The binder, a nanobody, covered a surface of an ACT domain-containing protein from Candidatus Micrarchaeota made up of strands, adjoining loops and part of a helix. This surface mixed nonpolar side chains and exposed backbone with several lysines and arginines. All structures and binding effects described here came from computation rather than measurement.

Target sequence: MKELLVLAKDRIGLLADLSYALGQENVNIESISADTMGDKAVIHLVVSDEKKGKEILERRGFIVLSSDAMVVKVIDRPGELAKVARTLSDAKVNIKNVQLVTKERNIALYLFRVDNVKKASSLLKGYM

Starting nanobody: EVQLVESGGGLVQAGGSLRLSCVASGIGASIDDMAWYRQPPGNERDWVATILFNLTKYADSVKGRFTVSRDNAKNTLYLQMNSLEPEDTATYYCWDIGEQIWGQGTLVTVSS

Co-folded model of the target and the binder:
Amino acid sequence: MKELLVLAKDRIGLLADLSYALGQENVNIESISADTMGDKAVIHLVVSDEKKGKEILERRGFIVLSSDAMVVKVIDRPGELAKVARTLSDAKVNIKNVQLVTKERNIALYLFRVDNVKKASSLLKGYM
Amino acid sequence: EVQLVESGGGLVQAGGSLRLSCVASGIGASIDDMAWYRQPPGNERDWVATILFNLTKYADSVKGRFTVSRDNAKNTLYLQMNSLEPEDTATYYCWDIGEQIWGQGTLVTVSS
């Protein structure tokens, strides 16, 4: 698996800096997509060398999320997070950790760490 | 313009502890999205830790010994350094991720 999930502050020059850092050490970007919400960016990368790419980006102050992590967008009102948690528990996915990353307008961005990311991602497609 | 000022450096014996501070000032200053770096004598700057959107990551060499925290009321970022080793000797810098601005640095010397 050559995918990296990167959390970054959205700023002028972000993608250029990320690309330059990887290129200086001969790590090719095979695929990149970024989704932004306020001043946050969630960057999905496919790179030629996952381990080296992670080390390069961390040294540059980026947050590379662990392989058991996923980003979930939830409507910011009472009970909506509970619905997500219930969906996972009903399917026997254990939630290791949940962190609020940010709120923008009526949407909250959460970082979930789970014991089965593939299953969780399938169950939560509409939240991503 | 945003300015960052580190303090709290000094001489400490191996095994000791030190807490560094980084105060942000100026219009629009914040300590929300920051990193700590260090520059050992005669070497390049090395990444130490990042705090971004309340998520923290640490370099492997400092995990379990260093902790980043913030006091938003004082606009101050902290680096708590425990179980210090001579290899931790360096000038420590805070870095504002959004503004791309460095502080002036504070020297930490760990004697054996």

Residues are numbered sequentially along each chain, not by an antibody scheme. Each candidate was made from, and compared with, the best design so far, called the template. Mutations always refer to the binder.

## Candidate 1

Ile97Thr replaced a CDR3 residue that only grazed target Lys9, Arg11 and Gly61. The mutation was computed to be favorable and entered the template. Thr97 hydrogen-bonded through its backbone to target Arg11, and CDR2 shifted its contacts from target Leu7 and Ala8 toward Leu100, Val101 and Thr102. A smaller, more polar residue probably sat better beside this charged loop.

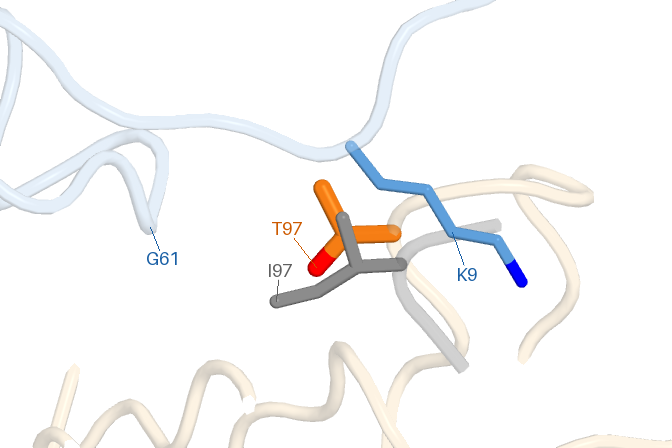
Ile97Thr beside target Lys9 and Gly61, with the old side chain gray, the new one orange and target residues blue. In every panel, a dashed line is a polar contact in that particular model; the description keeps to bonds found in a majority of the models.

## Candidate 2

Gln100Trp enlarged a CDR3 residue that rested against target Arg11. Predicted affinity fell sharply. Trp100 kept that contact and also packed against and hydrogen-bonded to target Asp17, so the contacts did not explain the loss.

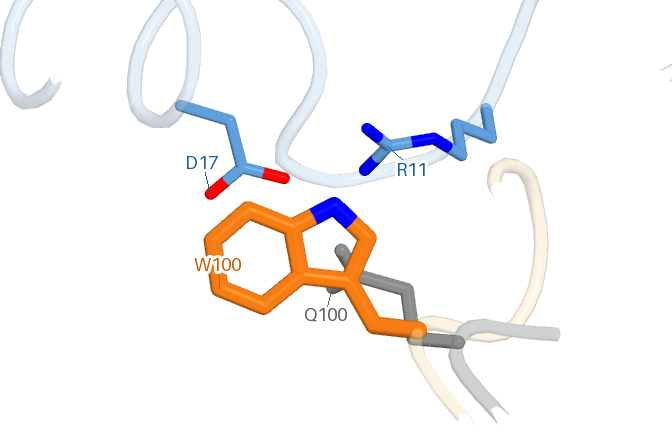
Gln100Trp with target Arg11 and Asp17.

## Candidate 3

Gly98Gln added a side chain where CDR3 had only brushed target Arg11. Predicted affinity was essentially unchanged, and the template stood. Gln98 lay against target Lys9 and Arg11, but touching these flexible side chains apparently offered little.

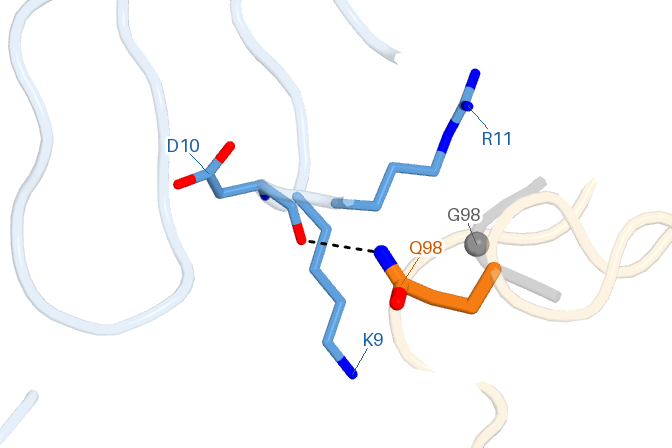
Gly98Gln with target Lys9, Asp10 and Arg11.

## Candidate 4

Asn54Phe altered a CDR2 residue that hydrogen-bonded along the target strand from Gln99 to Val101 and packed against Val101. The change was computed to be neutral and was not kept. Phe54 retained the backbone-to-backbone bond with target Val101 and packed against Leu100 and Val101, perhaps compensating for the lost polar contacts.

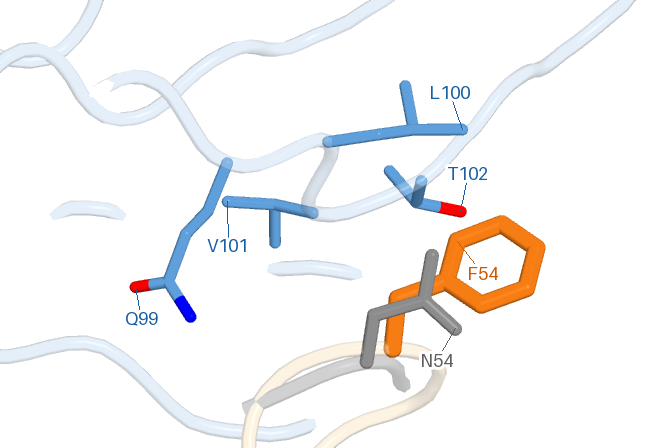
Asn54Phe with target Gln99, Leu100, Val101 and Thr102.

## Candidate 5

Thr50Asp + Leu52Val + Leu55Met changed three CDR2 residues. Thr50 had hydrogen-bonded to the backbone of target Gly61 and touched Ile63, Leu52 had contacted target Leu7, Ala8, Lys9 and Ile63, and Leu55 had rested on target Gln99 and Val101. The combination was computed to be strongly unfavorable, and no reliable binding mode emerged. Burying a charge or shortening Leu52 could have disrupted the packing, but no mutation could be singled out.

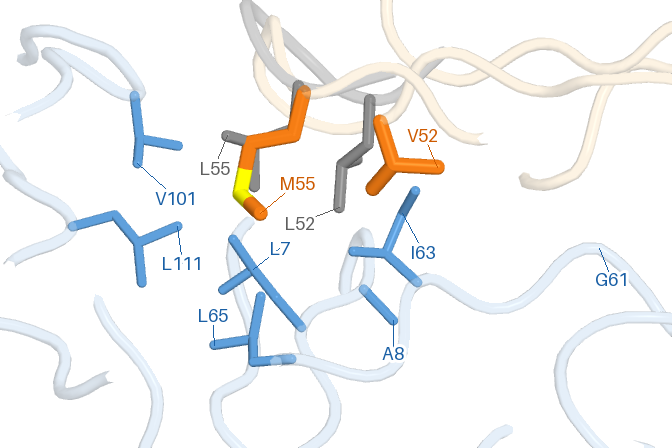
Leu55Met and Leu52Val, laid onto the template's pose, with target Leu7, Ala8, Ile63, Val101 and neighbors.

## Candidate 6

Ser30Gly + Phe53Tyr + Leu55Phe spanned CDR1 and CDR2. Ser30 had lightly touched target Lys9, Phe53 had packed against target Lys40, Val101 and Thr102, and Leu55 against target Gln99 and Val101. Predicted affinity fell steeply, and the binder could not be placed with confidence. Crowding around target Val101 was one possible cause, although the individual effects were not separated.

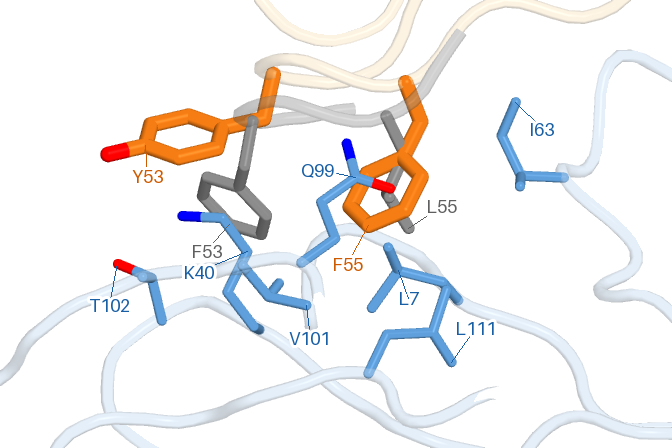
Leu55Phe and Phe53Tyr with target Lys40, Gln99, Val101, Thr102 and neighbors.

## Candidate 7

Thr97Tyr replaced the CDR3 residue whose backbone bonded to target Arg11. This was computed to be highly unfavorable. Tyr97 packed against target Lys9 and Gly61 and hydrogen-bonded to the Gly61 backbone, but binder Tyr37 and Thr50 lost their backbone partners at target Arg59 and Gly61, respectively. The large ring probably displaced existing interactions, consistent with threonine also outperforming the bulkier isoleucine.

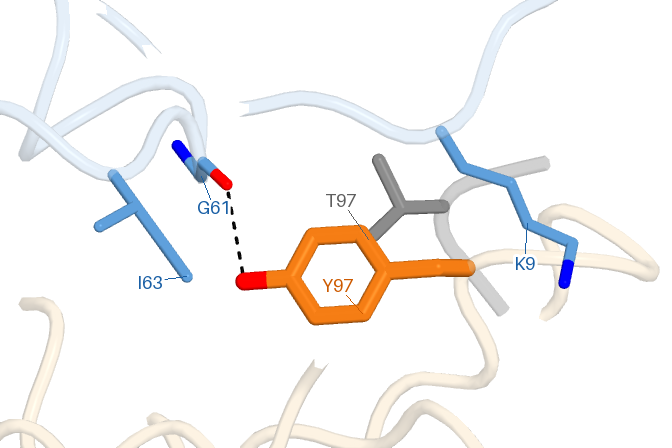
Thr97Tyr with target Lys9, Gly61 and Ile63.

## Candidate 8

Asn54Met removed the CDR2 amide lying along target Gln99 to Val101. Predicted affinity held about level, leaving the template in place. Met54 only packed against target Leu100, with none of the former hydrogen bonds. Taken with the phenylalanine result, this suggested that those bonds were replaceable.

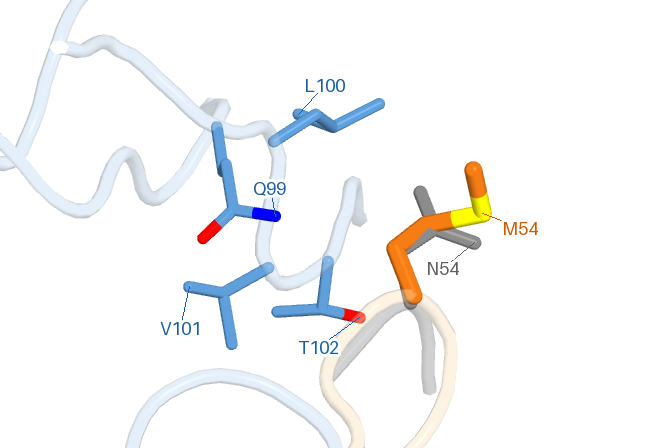
Asn54Met with target Gln99, Leu100, Val101 and Thr102.

## Candidate 9

Thr50Ile + Asn54Asp + Gly98Leu altered the CDR2 contacts with target Gly61, Ile63 and the Gln99 to Val101 strand, along with the faint CDR3 contact with target Arg11. A large fall in predicted affinity followed, with no dependable docked structure. Isoleucine lacks the hydroxyl with which Thr50 could bond to the target backbone, but either accompanying mutation might also have been responsible.

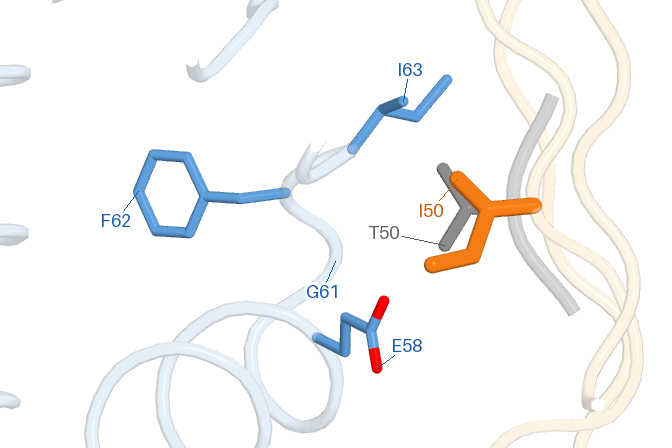
Thr50Ile with target Glu58, Gly61, Phe62 and Ile63.

## Candidate 10

Gln100Asp placed a negative charge at the CDR3 position that touched target Arg11. The result was computed to be very unfavorable. Asp100 formed no salt bridge and held no persistent target contact. It may have been too short, or repelled by nearby target Asp17. Since tryptophan also fared poorly, glutamine's intermediate size and neutral polarity seemed to suit this site.

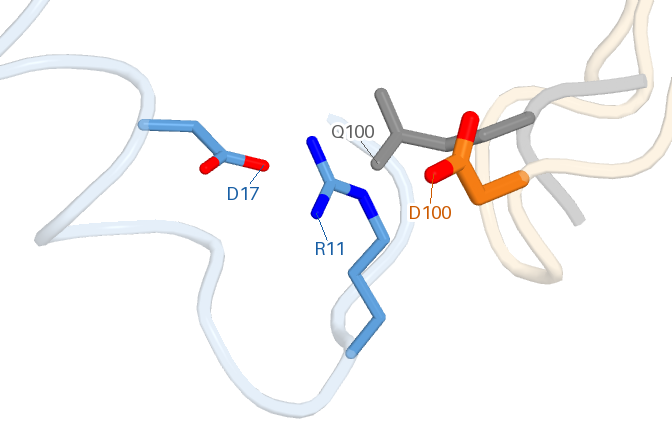
Gln100Asp with target Arg11 and Asp17.

## Candidate 11

Leu55Arg introduced a charge where CDR2 packed against target Gln99 and Val101. Predicted affinity fell drastically, and the complex had no well-defined arrangement. A long cation was probably ill suited to this largely nonpolar patch, which also lay near target Arg113.

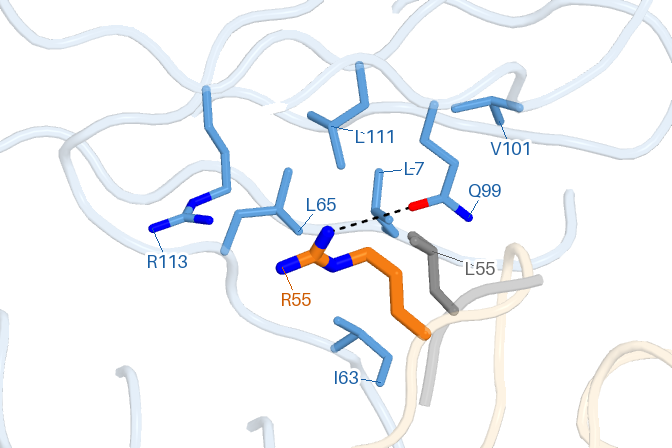
Leu55Arg with target Gln99, Val101, Leu111, Arg113 and neighbors.

## Candidate 12

Gly98Lys replaced the CDR3 glycine that skimmed target Arg11. Predicted affinity fell. Lys98 packed against that arginine, bringing like charges together. Because uncharged glutamine had been tolerated, repulsion was a likelier cause than size.

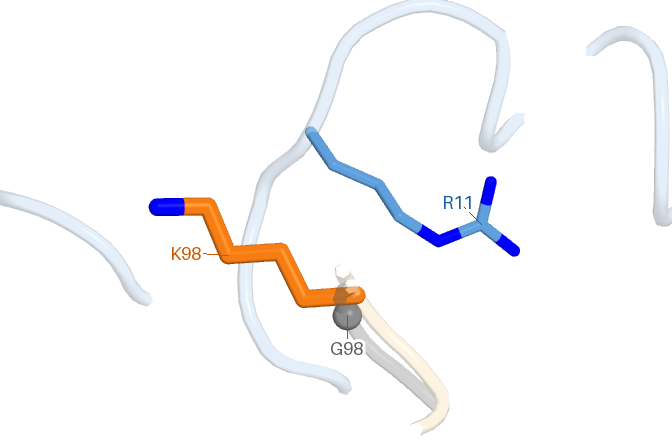
Gly98Lys with target Arg11.

## Candidate 13

Phe53Trp enlarged the CDR2 ring that lay against target Lys40, Val101 and Thr102. The mutation was computed to be favorable and joined Ile97Thr in the template. Trp53 kept all three contacts and also reached target Ala8 and Lys9. Its broader indole probably filled the space among these strands more completely.

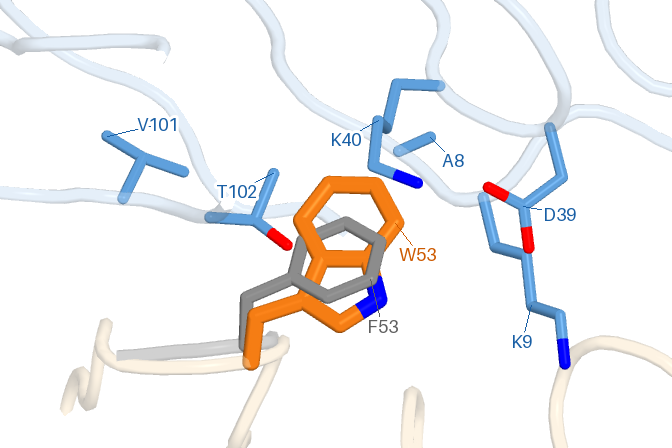
Phe53Trp with target Ala8, Lys9, Asp39, Lys40, Val101 and Thr102.

## Candidate 14

Lys57Tyr changed a CDR2 residue that packed against target Ile63 and sat near the like charge of target Lys54. Predicted affinity fell substantially. Tyr57 still touched Ile63 and the like-charge pairing was gone, so the contacts offered no clear explanation. Lysine may have benefited from target Glu58, its salt-bridge partner in the starting design.

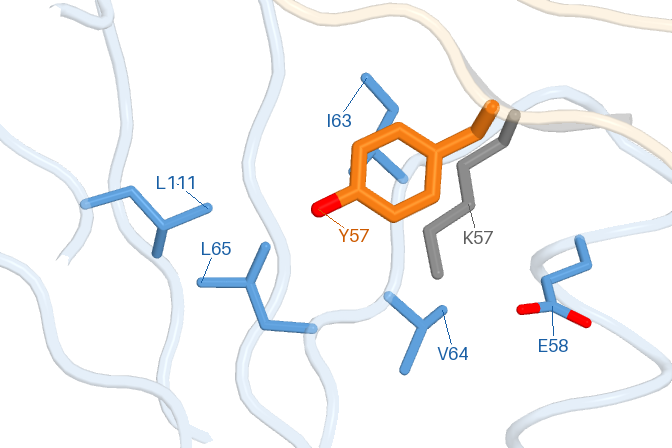
Lys57Tyr with target Glu58, Ile63, Val64, Leu65 and Leu111.

## Candidate 15

Gly98Ala added a methyl group at the glancing CDR3 contact with target Arg11. No appreciable change in affinity was predicted, and the template was retained. Ala98 only skirted target Lys9 and Arg11, probably too lightly to matter.

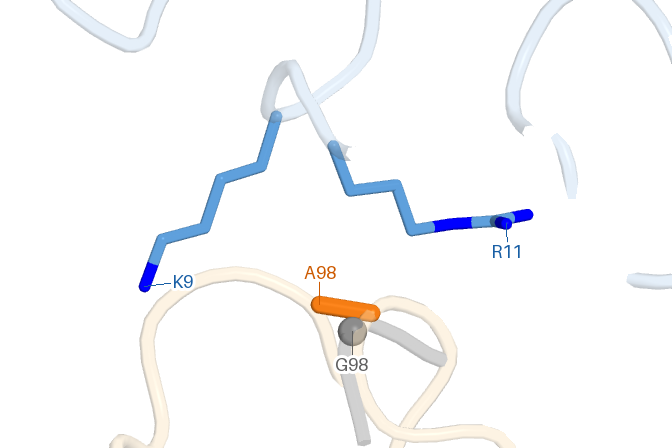
Gly98Ala with target Lys9 and Arg11.

## Candidate 16

Asp33Ser + Gly98Ala + Glu99Arg combined changes in CDR1 and CDR3. Asp33 had packed against target Lys9, Gly98 had grazed target Arg11, and Glu99 had made no lasting target contact. Predicted affinity rose, and all three mutations were kept. Ser33, Ala98 and the neighboring binder Asp32 now packed against target Lys9, binder Gln100 regained its contact with target Arg11, and Arg99 remained without a stable partner. The loops may have settled better around Lys9. Gly98Ala alone had been neutral, so the gain probably required at least one of the other mutations.

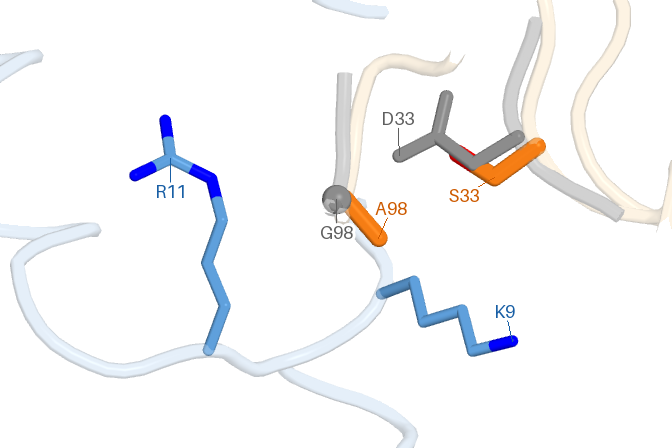
Asp33Ser and Gly98Ala with target Lys9 and Arg11.

## The resulting design

Candidate 16 was the best design overall, carrying Asp33Ser + Phe53Trp + Ile97Thr + Gly98Ala + Glu99Arg. Its predicted affinity was far above that of the starting nanobody, and its interface was modelled with confidence.

Final nanobody: EVQLVESGGGLVQAGGSLRLSCVASGIGASIDSMAWYRQPPGNERDWVATILWNLTKYADSVKGRFTVSRDNAKNTLYLQMNSLEPEDTATYYCWDTARQIWGQGTLVTVSS

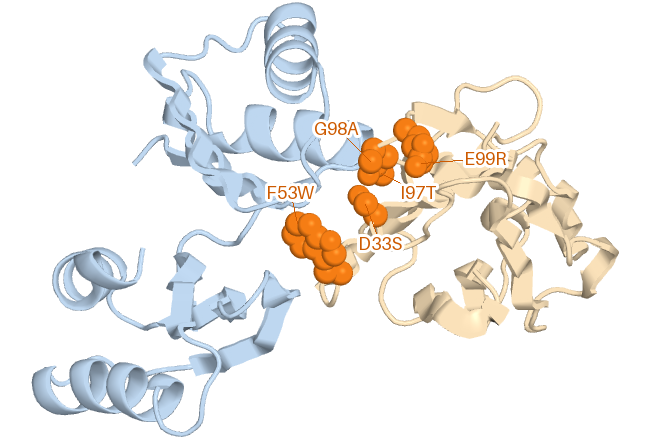
The whole final complex, with the target pale blue, the binder pale orange and side chains that differ from the start as orange spheres.

## What the predictions favored

Against the target's strands, the predictions favored nonpolar packing from CDR2, with tryptophan at binder position 53 bridging target Ala8, Lys9, Lys40, Val101 and Thr102. It was flanked by Leu52, on target Leu7, Ala8 and Ile63, and Leu55, on target Val101. The target backbone from Arg59 to Gly61 took hydrogen bonds from binder Thr50 and framework Tyr37, while framework Trp47 covered target Glu58 and Arg59. Binder positions 37 and 47 were never varied, and 50 and 52 changed only in combinations, so their roles were inferred mainly from contacts.

Around target Lys9 and Arg11, the predictions favored small or moderately sized uncharged residues in CDR3: threonine at 97, glycine, alanine or glutamine at 98, and glutamine at 100. In the final model, CDR1 engaged target Lys9 through a Ser30 hydrogen bond and an Asp32 salt bridge. Binder position 54 accepted asparagine, phenylalanine or methionine, whereas 57 fared much better as lysine than as tyrosine.

The changes to avoid, by these predictions, were large aromatics at binder positions 97 and 100, aspartate at 100, and positive charges at 55 and 98. Additional contacts alone did not reliably raise predicted affinity, particularly when they came at the expense of existing hydrogen bonds to the target backbone.